The target was a putative ABC transporter ATP-binding protein from Actinomycetes.

Target sequence: MSLALHGVTFRYDRHGPDVLQDVNLQVAPGRVVGLMAPSGGGKSTLLRIAALLLTPSAGEVSVCGQPVTATGYRVPAVLRRRTSLVAQSPRAATNPRFTLRHIVAEPLCSAAGQLRVDPRRHEERIAELADRVRLSADLLDRHPHQVSDGQLQRAALARALALRPALLLCDEPTAMLDAPTTAVIMRALSDEAGSGAAVLIAAHDRPLLTAVADEVLELGNH

Starting nanobody, numbered sequentially along the chain: EVQLLESGGGLVQAGDSLRLSCAASGRTSSINSMGWFRQAPGKEREFVAAINLAFGWTYYADSVKGRFTISRDNAKNTVYLQMNSLKPEDTAIYYCAARGGFRGNFRGWLGGDSYWGQGTQVTVSS

Co-folded model of the target and the binder:
């Protein structure tokens, strides 16, 4: 399994209410799993736990067949490179001083041990990624304030695909986007699963999820 | 349960066209993708074409691109395979397949969570 959650429980406050309670979820290679929850029902919290950004209060997390208790920078680099997260807000998740080309290149440069983001060493991969998300070469040279939210989210998606992750986690990746942009993003996610990735998509739009997911799970049955 | 009913196979000459149909019945609200696979004697079942029923995305094997067209009529729960410029190499049993979710790894459709029709023979003579 590329992702396995067993009995995952989470609370922000030791004495507060559970945000997640006894969550069990598995995502196999090459599959798309949809995740539904009410607004505020813990979808983002679950994805942060799966991305190894939060430690669960109870239960176990396994990524790429390995039980993991570390979070953040303590996660082994080989495992960090095999997972990616697409955030709901692309403007909050991108450096506004980078061009879209630099945003897409960032993980490629980091994995290569480069001290600076230099897209020139990765031109062929960047062009391939841009094509996958329908970004024109002209848009790659723009900054975030010069593009729509949908164009920026497609750049953030290209960034998330750059290292060919085994596990792709998406937190409402098409929220507030128009129908044509939604179709581009959803096709890119579906095609990545077709290439063998495990994909987990959190959204509140059940028809959207059922169109691409192998199964749809409900979160928040407490 | 979903049942798939195929029609339109037959014997034709090289260069001819055929149109295959596959009608889905039963719990059709649970399917979001349909496609066509084929199997020639002594060969493995191979992907031909697929369509995502929600978005209308179409996919083709390289060997049939430009000659075959998959289409859908969602009101009838039916997909079609228009096969033009047929070659003797297209001779096979053609199977309709359906899935609950869409999967771009078409070999994965063979893995046991797909619904299958009985197959229809297409024979192309030279």
């Amino acid at each position: 399994m590329s992702l396995a959650l067993h009995g995952v429980t989470f609370r922000y406050d030791r004495h507060g209410p559970d945000v997640l309670q006894d969550v069990n979820l598995q995502v196999a290679p090459g599959r798309v799993v949809g995740l539904m929850a009410p607004s505020g029902g813990g979808k983002s919290t679950l994805l942060r736990i799966a991305a190894l950004l939060l430690t669960p209060s109870a239960g176990e997390v396994s990524v790429c067949g390995q039980p993991v208790t570390a979070t953040g920078y303590r996660v082994p680099a080989v495992l960090r490179r095999r997972t990616s997260l697409v955030a709901q807000s692309p403007r909050a998740a991108t450096n506004p001083r980078f061009t879209l080309r630099h945003i897409v290149a960032e993980p490629l440069c980091s994995a290569a041990g480069q001290l600076r983001v230099d897209p020139r060493r990765h031109e062929e991969r960047i062009a391939e990624l841009a094509d996958r998300v329908r970004l024109s070469a002209d848009l790659l040279d723009r900054h975030p304030h010069q593009v729509s939210d949908g164009q920026l989210q497609r750049a953030a998606l290209a960034r998330a695909l750059a290292l060919r992750p085994a596990l792709l986690l998406c937190d409402e990746p098409t929220a507030m986007l128009d129908a044509p942009t939604t179709a581009v993003i959803m096709r890119a996610l579906s095609d990545e699963a077709g290439s063998g990735a495990a994909v987990l998509i959190a959204a509140h739009d059940r028809p959207l999820l059922t169109a691409v997911a192998d199964e749809v799970l409900e979160l928040g049955n407490h | 349960e979903v049942q798939l009913l195929e029609s339109g196979g037959g014997l034709v000459q090289a260069g001819d066209s055929l149109r295959l149909s596959c009608a889905a019945s039963g719990r059709t609200s649970s399917i979001n993708s349909m496609g066509w696979f084929r199997q020639a004697p002594g060969k493995e079942r191979e992907f031909v074409a697929a369509i995502n029923l929600a978005f209308g995305w179409t996919y083709y094997a390289d060997s049939v691109k430009g000659r075959f067209t998959i289409s859908r009529d969602n009101a009838k729960n039916t997909v079609y395979l228009q096969m033009n410029s047929l070659k003797p190499e297209d001779t096979a049993i053609y199977y309709c397949a359906a899935r609950g979710g869409f999967r771009g790894n078409f070999r994965g459709w063979l893995g046991g969570d797909s619904y299958w029709g009985q197959g229809t023979q297409v024979t192309v003579s030279s």

Every structure and binding outcome described here came from computational prediction, and none was measured.

The first round combined G104->S and D113->E in the binder's CDR3. For this variant, predicted affinity rose relative to the starting design. G104 had only grazed target G194, whereas S104 hydrogen-bonded to target D191, a carboxylate well suited to a hydroxyl partner. The longer E113 kept the salt bridge to target R31, although it approached the like-charged target D214. In CDR2, the T58 backbone gained a hydrogen bond to target R187, and Y59 packed against target D191. The added polar contacts plausibly helped, but neither substitution could be credited alone. Both entered the baseline, the best design so far.

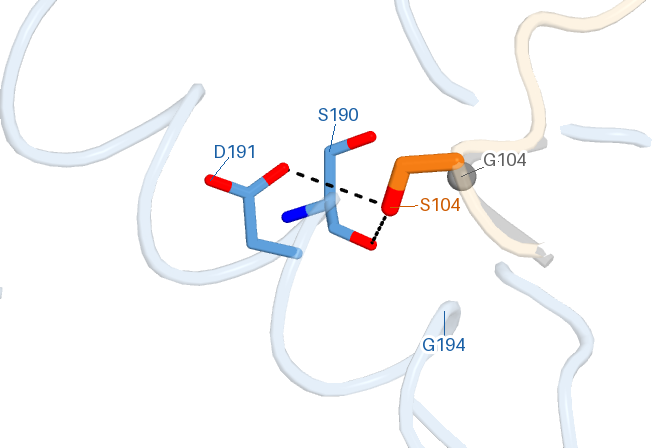
G104->S near target S190, D191 and G194, with the old side chain in gray, the new one in orange and target residues in blue. Throughout, dashed lines are the polar contacts of just the one model drawn; the text follows the consensus of the predictions, so the two can differ.

Round 2 paired A54->K in CDR2 with R103->N in CDR3. Modeling suggested that the binder roughly retained its affinity. K54 rested on target A211, as alanine had. R103 had formed a salt bridge with target D214 while lying against the like-charged target R31; N103 instead hydrogen-bonded to target D214 and the backbone of target G30. Losing an attraction and a repulsion together may have balanced out. Neither substitution was kept.

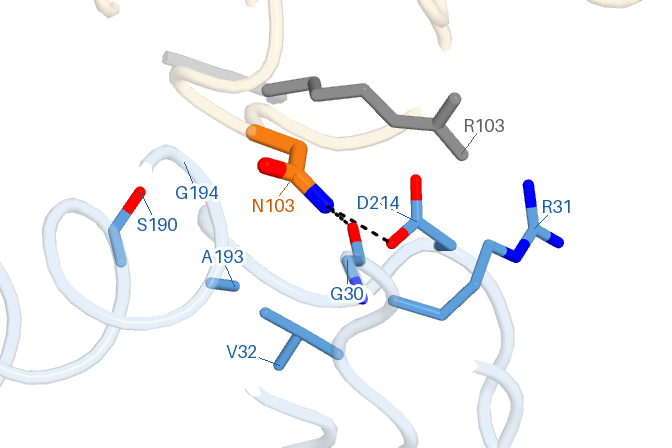
R103->N, with target G30, R31 and D214 among the surrounding residues.

Round 3 made R103->N, G108->I and G111->L in CDR3. Predicted affinity stayed about the same. N103 again bonded to target G30 and D214, I108 brushed target G30 and R31, and L111 found no steady partner. Hydrogen bonds from binder Y59 to target R187 and from binder S104 to target D191 disappeared, possibly offsetting any benefit. The baseline was unchanged.

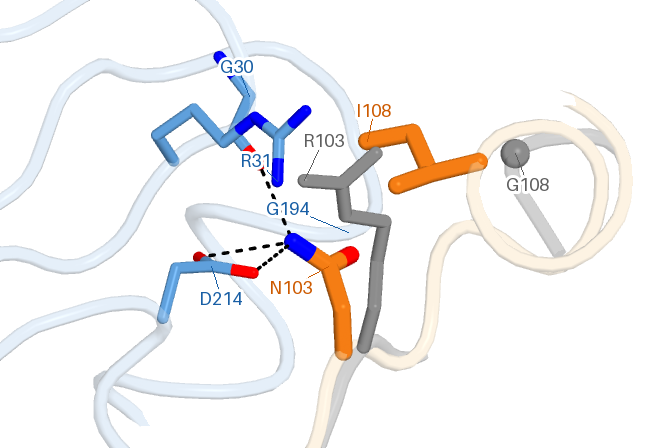
R103->N and G108->I beside target G30, R31, G194 and D214.

In round 4, F106->P, G108->I and G111->L seemed to diminish predicted affinity sharply. None of the original CDR3 residues had steadily touched the target, and the variant could not be placed on it reliably. Because the glycine replacements had been tolerated in round 3, suspicion fell on the proline, which restricts the backbone and may have distorted the loop. The set was discarded.

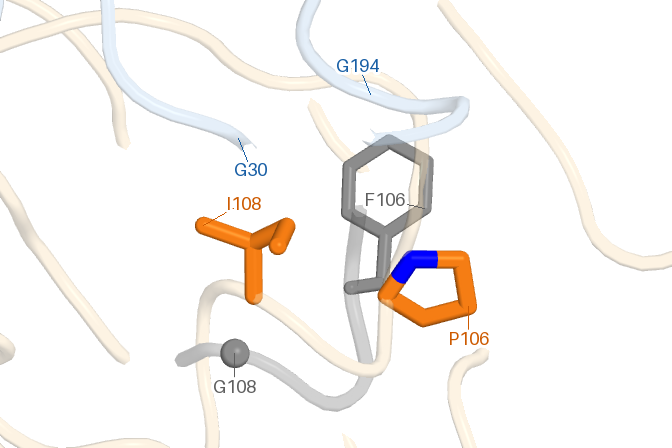
G108->I and F106->P with target G30 and G194.

Round 5 introduced F55->R in CDR2 and N105->G in CDR3. For this variant, computed affinity fell far below the baseline, and no dependable binding mode emerged. F55 had covered a hydrophobic patch of target A183, M186, L208, A211 and V212, while N105 had rested on target G194. A charged arginine was probably ill suited to that patch, although glycine may also have loosened CDR3. Both were rejected.

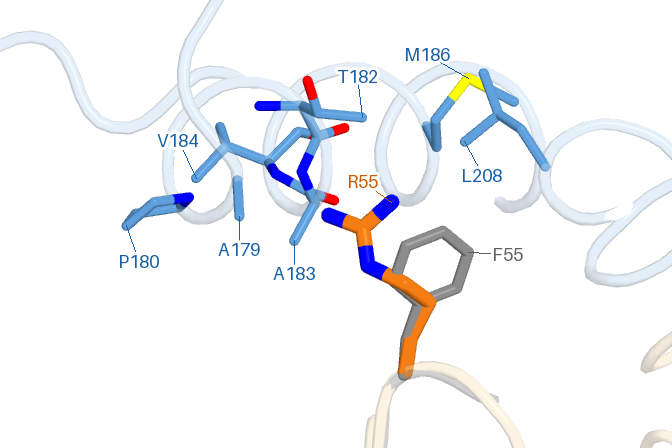
F55->R, overlaid on the earlier design's pose, near target A183, M186 and L208.

Round 6 tested F106->P with G111->L. Modeling suggested that the binder lost much of its affinity. As in round 4, positions without steady target contacts were changed and the bound arrangement became uncertain. G108->I was therefore not required for such a loss, and altered loop shape remained a plausible cause. The baseline stood.

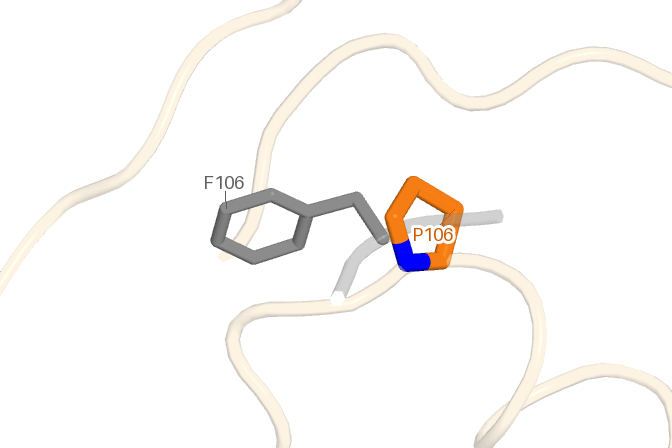
F106->P in the binder, with no target residue near enough to be drawn.

Round 7 combined R99->G and S104->V in CDR3. Predicted affinity went down steeply, and the complex could not be modeled with confidence. R99 had formed a salt bridge with target D214, and S104 a hydrogen bond with target D191. Neither glycine nor valine offered a side chain able to replace these links to acidic residues, which probably explained the loss, though their shares were unresolved. The pair was dropped.

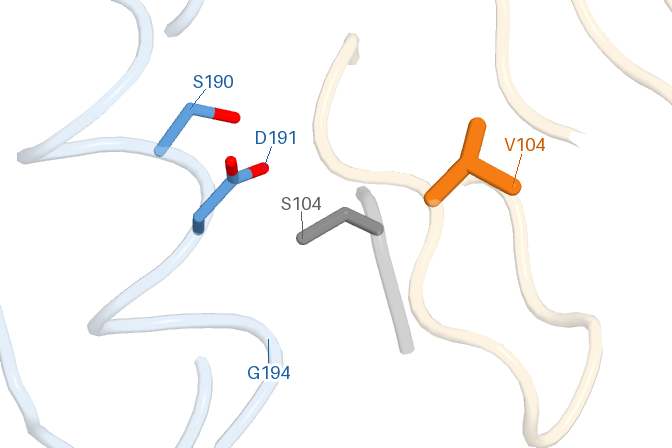
S104->V, overlaid on the earlier design's pose, beside target S190, D191 and G194.

In round 8, F106->P and R107->A seemed to diminish modeled affinity. Neither CDR3 position held a steady target contact before or after, and binder N105 even gained a hydrogen bond to the backbone of target G194. The contacts thus did not explain the decline, although it again accompanied proline at 106. Neither substitution was retained.

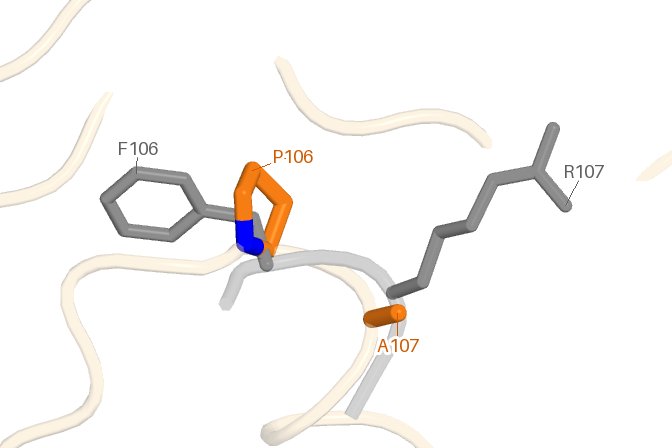
F106->P and R107->A in the binder, with no target residue within drawing range.

Round 9 made F102->L and the reversion E113->D, both in CDR3. For this variant, expected affinity fell relative to the baseline. L102, like phenylalanine, only skimmed target S190, A211 and V212, and D113 kept the salt bridge to target R31. However, binder R103 lost its salt bridge to target D214, and binder Y59 its packing on target D191. These indirect losses may have accounted for the result, and the variant was set aside.

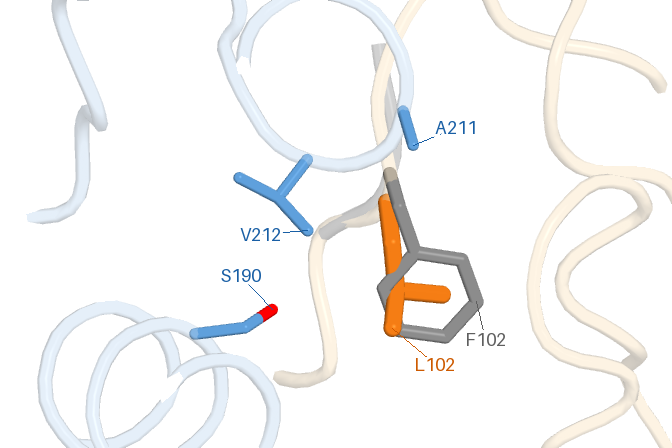
F102->L next to target S190, A211 and V212.

Round 10 joined R103->N with F106->P. Modeling suggested that the binder lost affinity. N103 bonded to the backbone of target G30, but this time made no bond to target D214 in place of arginine's salt bridge. P106 had no steady contact, binder S104 lost its bond to target D191, and binder F55 slipped off target V212. Proline may have shifted the neighboring residues out of position. The baseline was kept.

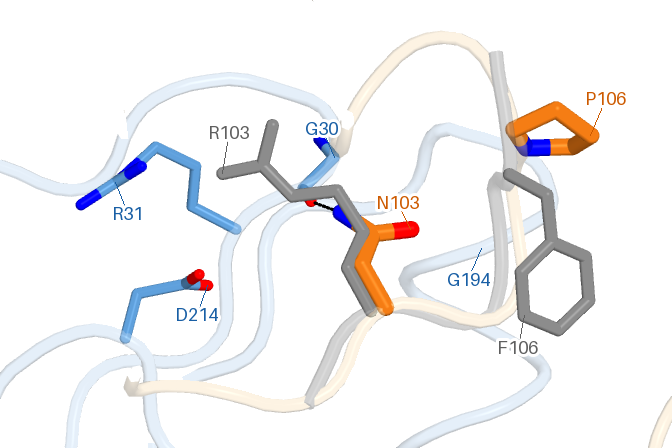
R103->N and F106->P with target G30, R31, G194 and D214.

Round 11 tested T58->P in CDR2 and R103->K in CDR3. Predicted affinity went down. P58 preserved the backbone hydrogen bond to target R187. K103, despite keeping the positive charge, lost arginine's salt bridge to target D214 and its packing on target R31, and only lightly touched target G30. Charge alone therefore appeared insufficient here, although a cost from the proline could not be excluded. Neither was adopted.

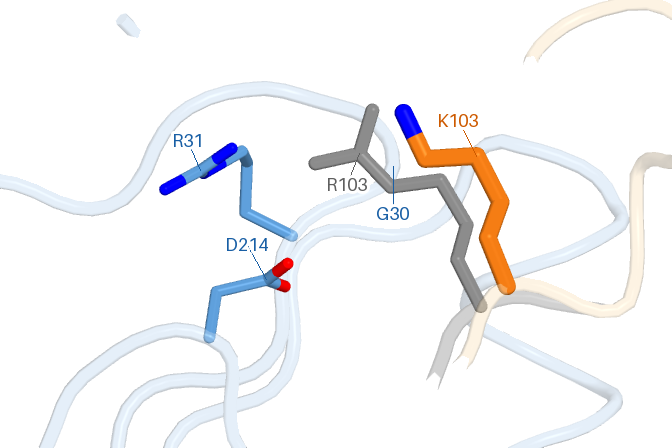
R103->K beside target G30, R31 and D214.

In round 12, A54->K, R103->N and G108->I seemed to enhance predicted affinity. K54 stayed on target A211, N103 hydrogen-bonded to target G30 and D214, and I108 packed against target R31, where glycine had made no steady contact. The gain came although binder F55 lost contact with target V212 and binder S104 lost its bond to target D191. Only G108->I distinguished this variant from that of round 2, suggesting that isoleucine helped, perhaps by lying along the nonpolar stem of the target arginine. Its value apparently depended on context, since it had made only glancing contact in round 3. All three substitutions entered the baseline.

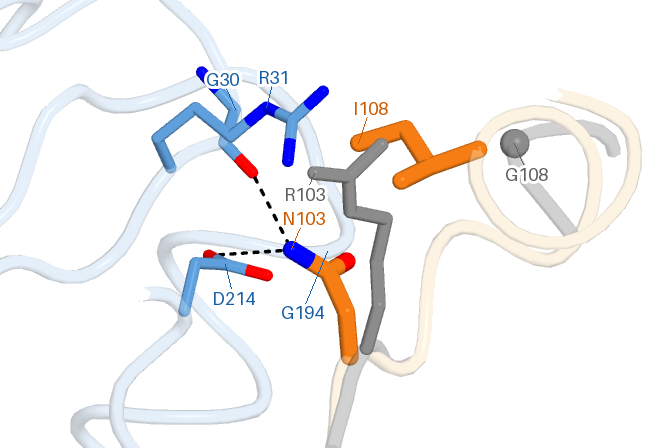
R103->N and G108->I among target G30, R31, G194 and D214.

Round 13 introduced Y59->Q in CDR2 and G101->S in CDR3. For this variant, predicted affinity fell far below the new baseline. Y59 had hydrogen-bonded to target R187 and D191 and packed on the latter, whereas Q59 scarcely reached target R187. S101 added packing on target V212 and A213 and a bond to the A213 backbone, where glycine had made only faint contact. Losing the tyrosine ring and hydroxyl probably outweighed these additions, though serine may itself have strained the loop. The pair was rejected.

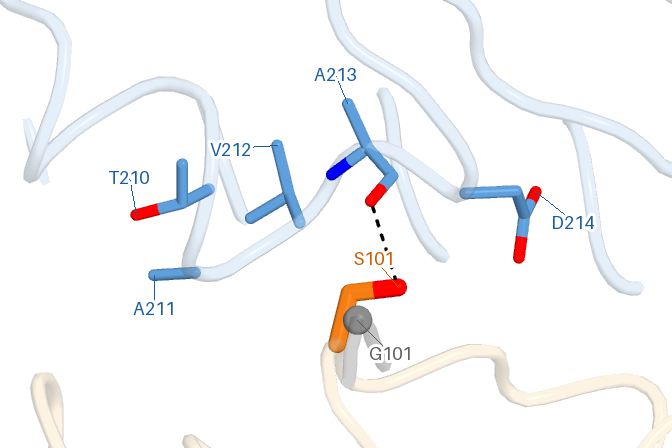
G101->S alongside target T210, A211, V212, A213 and D214.

Round 14 made the reversions N103->R and E113->D. Modeling suggested that the binder lost a great deal of affinity. R103 formed a salt bridge with target D214, bonded to the backbones of target G30 and V212, and packed on target V32, while D113 still paired with target R31. These apparently favorable contacts did not explain the loss. Aspartate at 113 had also accompanied the decline in round 9, but was not isolated in either case. Both reversions were discarded.

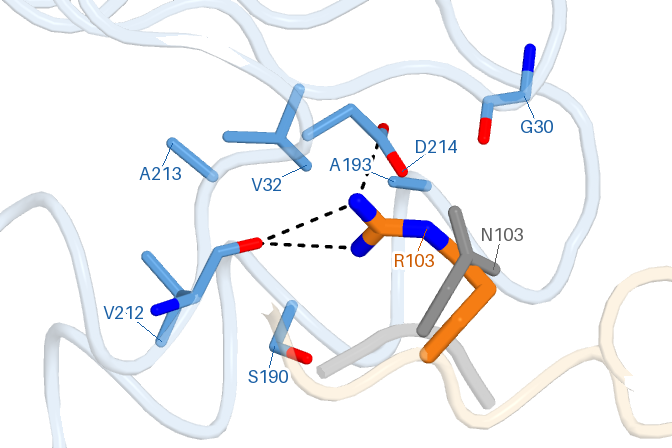
N103->R, with nearby target residues including G30, V32, V212 and D214.

Round 15 combined N32->S in CDR1 with F102->M in CDR3. Predicted affinity went up. S32 reproduced asparagine's hydrogen bond to the backbone of target T210 and its packing on target A211. Whereas F102 had only grazed the surface, the M102 backbone hydrogen-bonded to target S190 and the backbone of target V212. Binder S104 also regained its bond to target D191. Flexible, unbranched methionine may have let the loop settle closer, although the smaller S32 could have contributed. Both were carried forward.

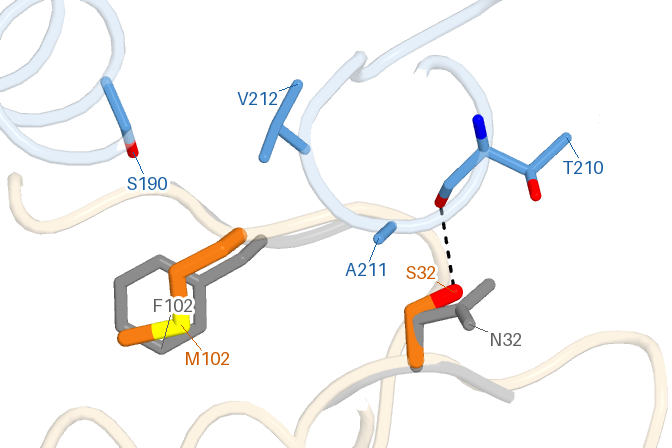
F102->M and N32->S near target S190, T210, A211 and V212.

In round 16, N52->W and F55->E in CDR2 seemed to diminish computed affinity severely, leaving no reliable model of the complex. N52 had hydrogen-bonded to the backbone of target A211, and F55 had packed against target A183, L208 and A211. Tryptophan may have been too bulky for the first site, while glutamate, like arginine in round 5, brought a charge to a hydrophobic patch. Neither was kept.

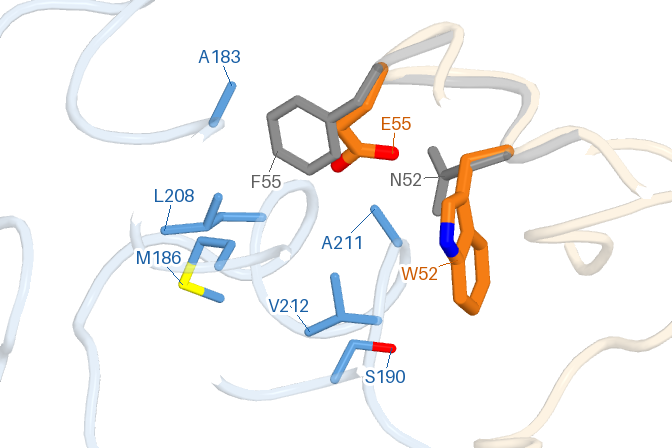
N52->W and F55->E, overlaid on the earlier design's pose, near target A183, M186, L208, A211 and V212.

The best design overall came from round 15 and was predicted to bind far better than the starting nanobody. It carried N32->S, A54->K, F102->M, R103->N, G104->S, G108->I and D113->E.

Final sequence: EVQLLESGGGLVQAGDSLRLSCAASGRTSSISSMGWFRQAPGKEREFVAAINLKFGWTYYADSVKGRFTISRDNAKNTVYLQMNSLKPEDTAIYYCAARGGMNSNFRIWLGGESYWGQGTQVTVSS

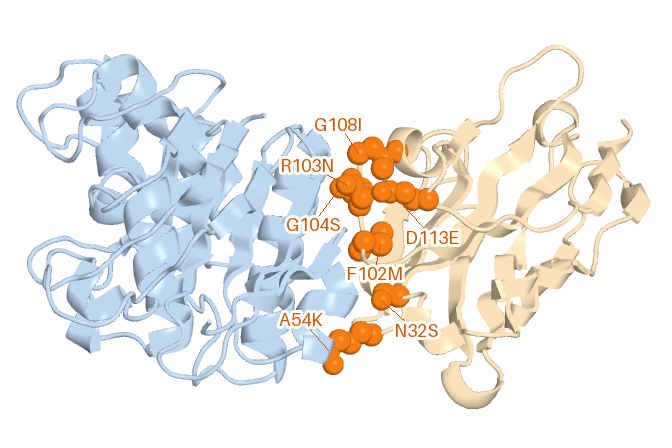
The final complex, with the target in pale blue, the binder in pale orange and side chains that differ from the start as orange spheres.

Taken together, the predictions favored aromatic CDR2 residues against the target's helices: F55 and W57 over the patch around target A183, M186, L208, A211 and V212, and Y59 on target D191. Small polar side chains at binder positions 32 and 52 engaged the backbone of target T210 and A211. In CDR3, the preferred design bonded to target T210, S190 and V212 through the backbone of G101 and M102, and met target D214 with R99 and a neutral N103. It also offered the S104 hydroxyl to target D191 and the E113 carboxylate to target R31, while hydrophobic I108 appeared useful alongside K54 and N103.

The predictions disfavored variants with either charge at binder position 55, a bulky residue at 52, proline at 106, lysine at 103 or a return to aspartate at 113, as well as those giving up Y59 or the R99 and S104 pair. Each of these cautions remained an inference, because every such substitution was tested together with another.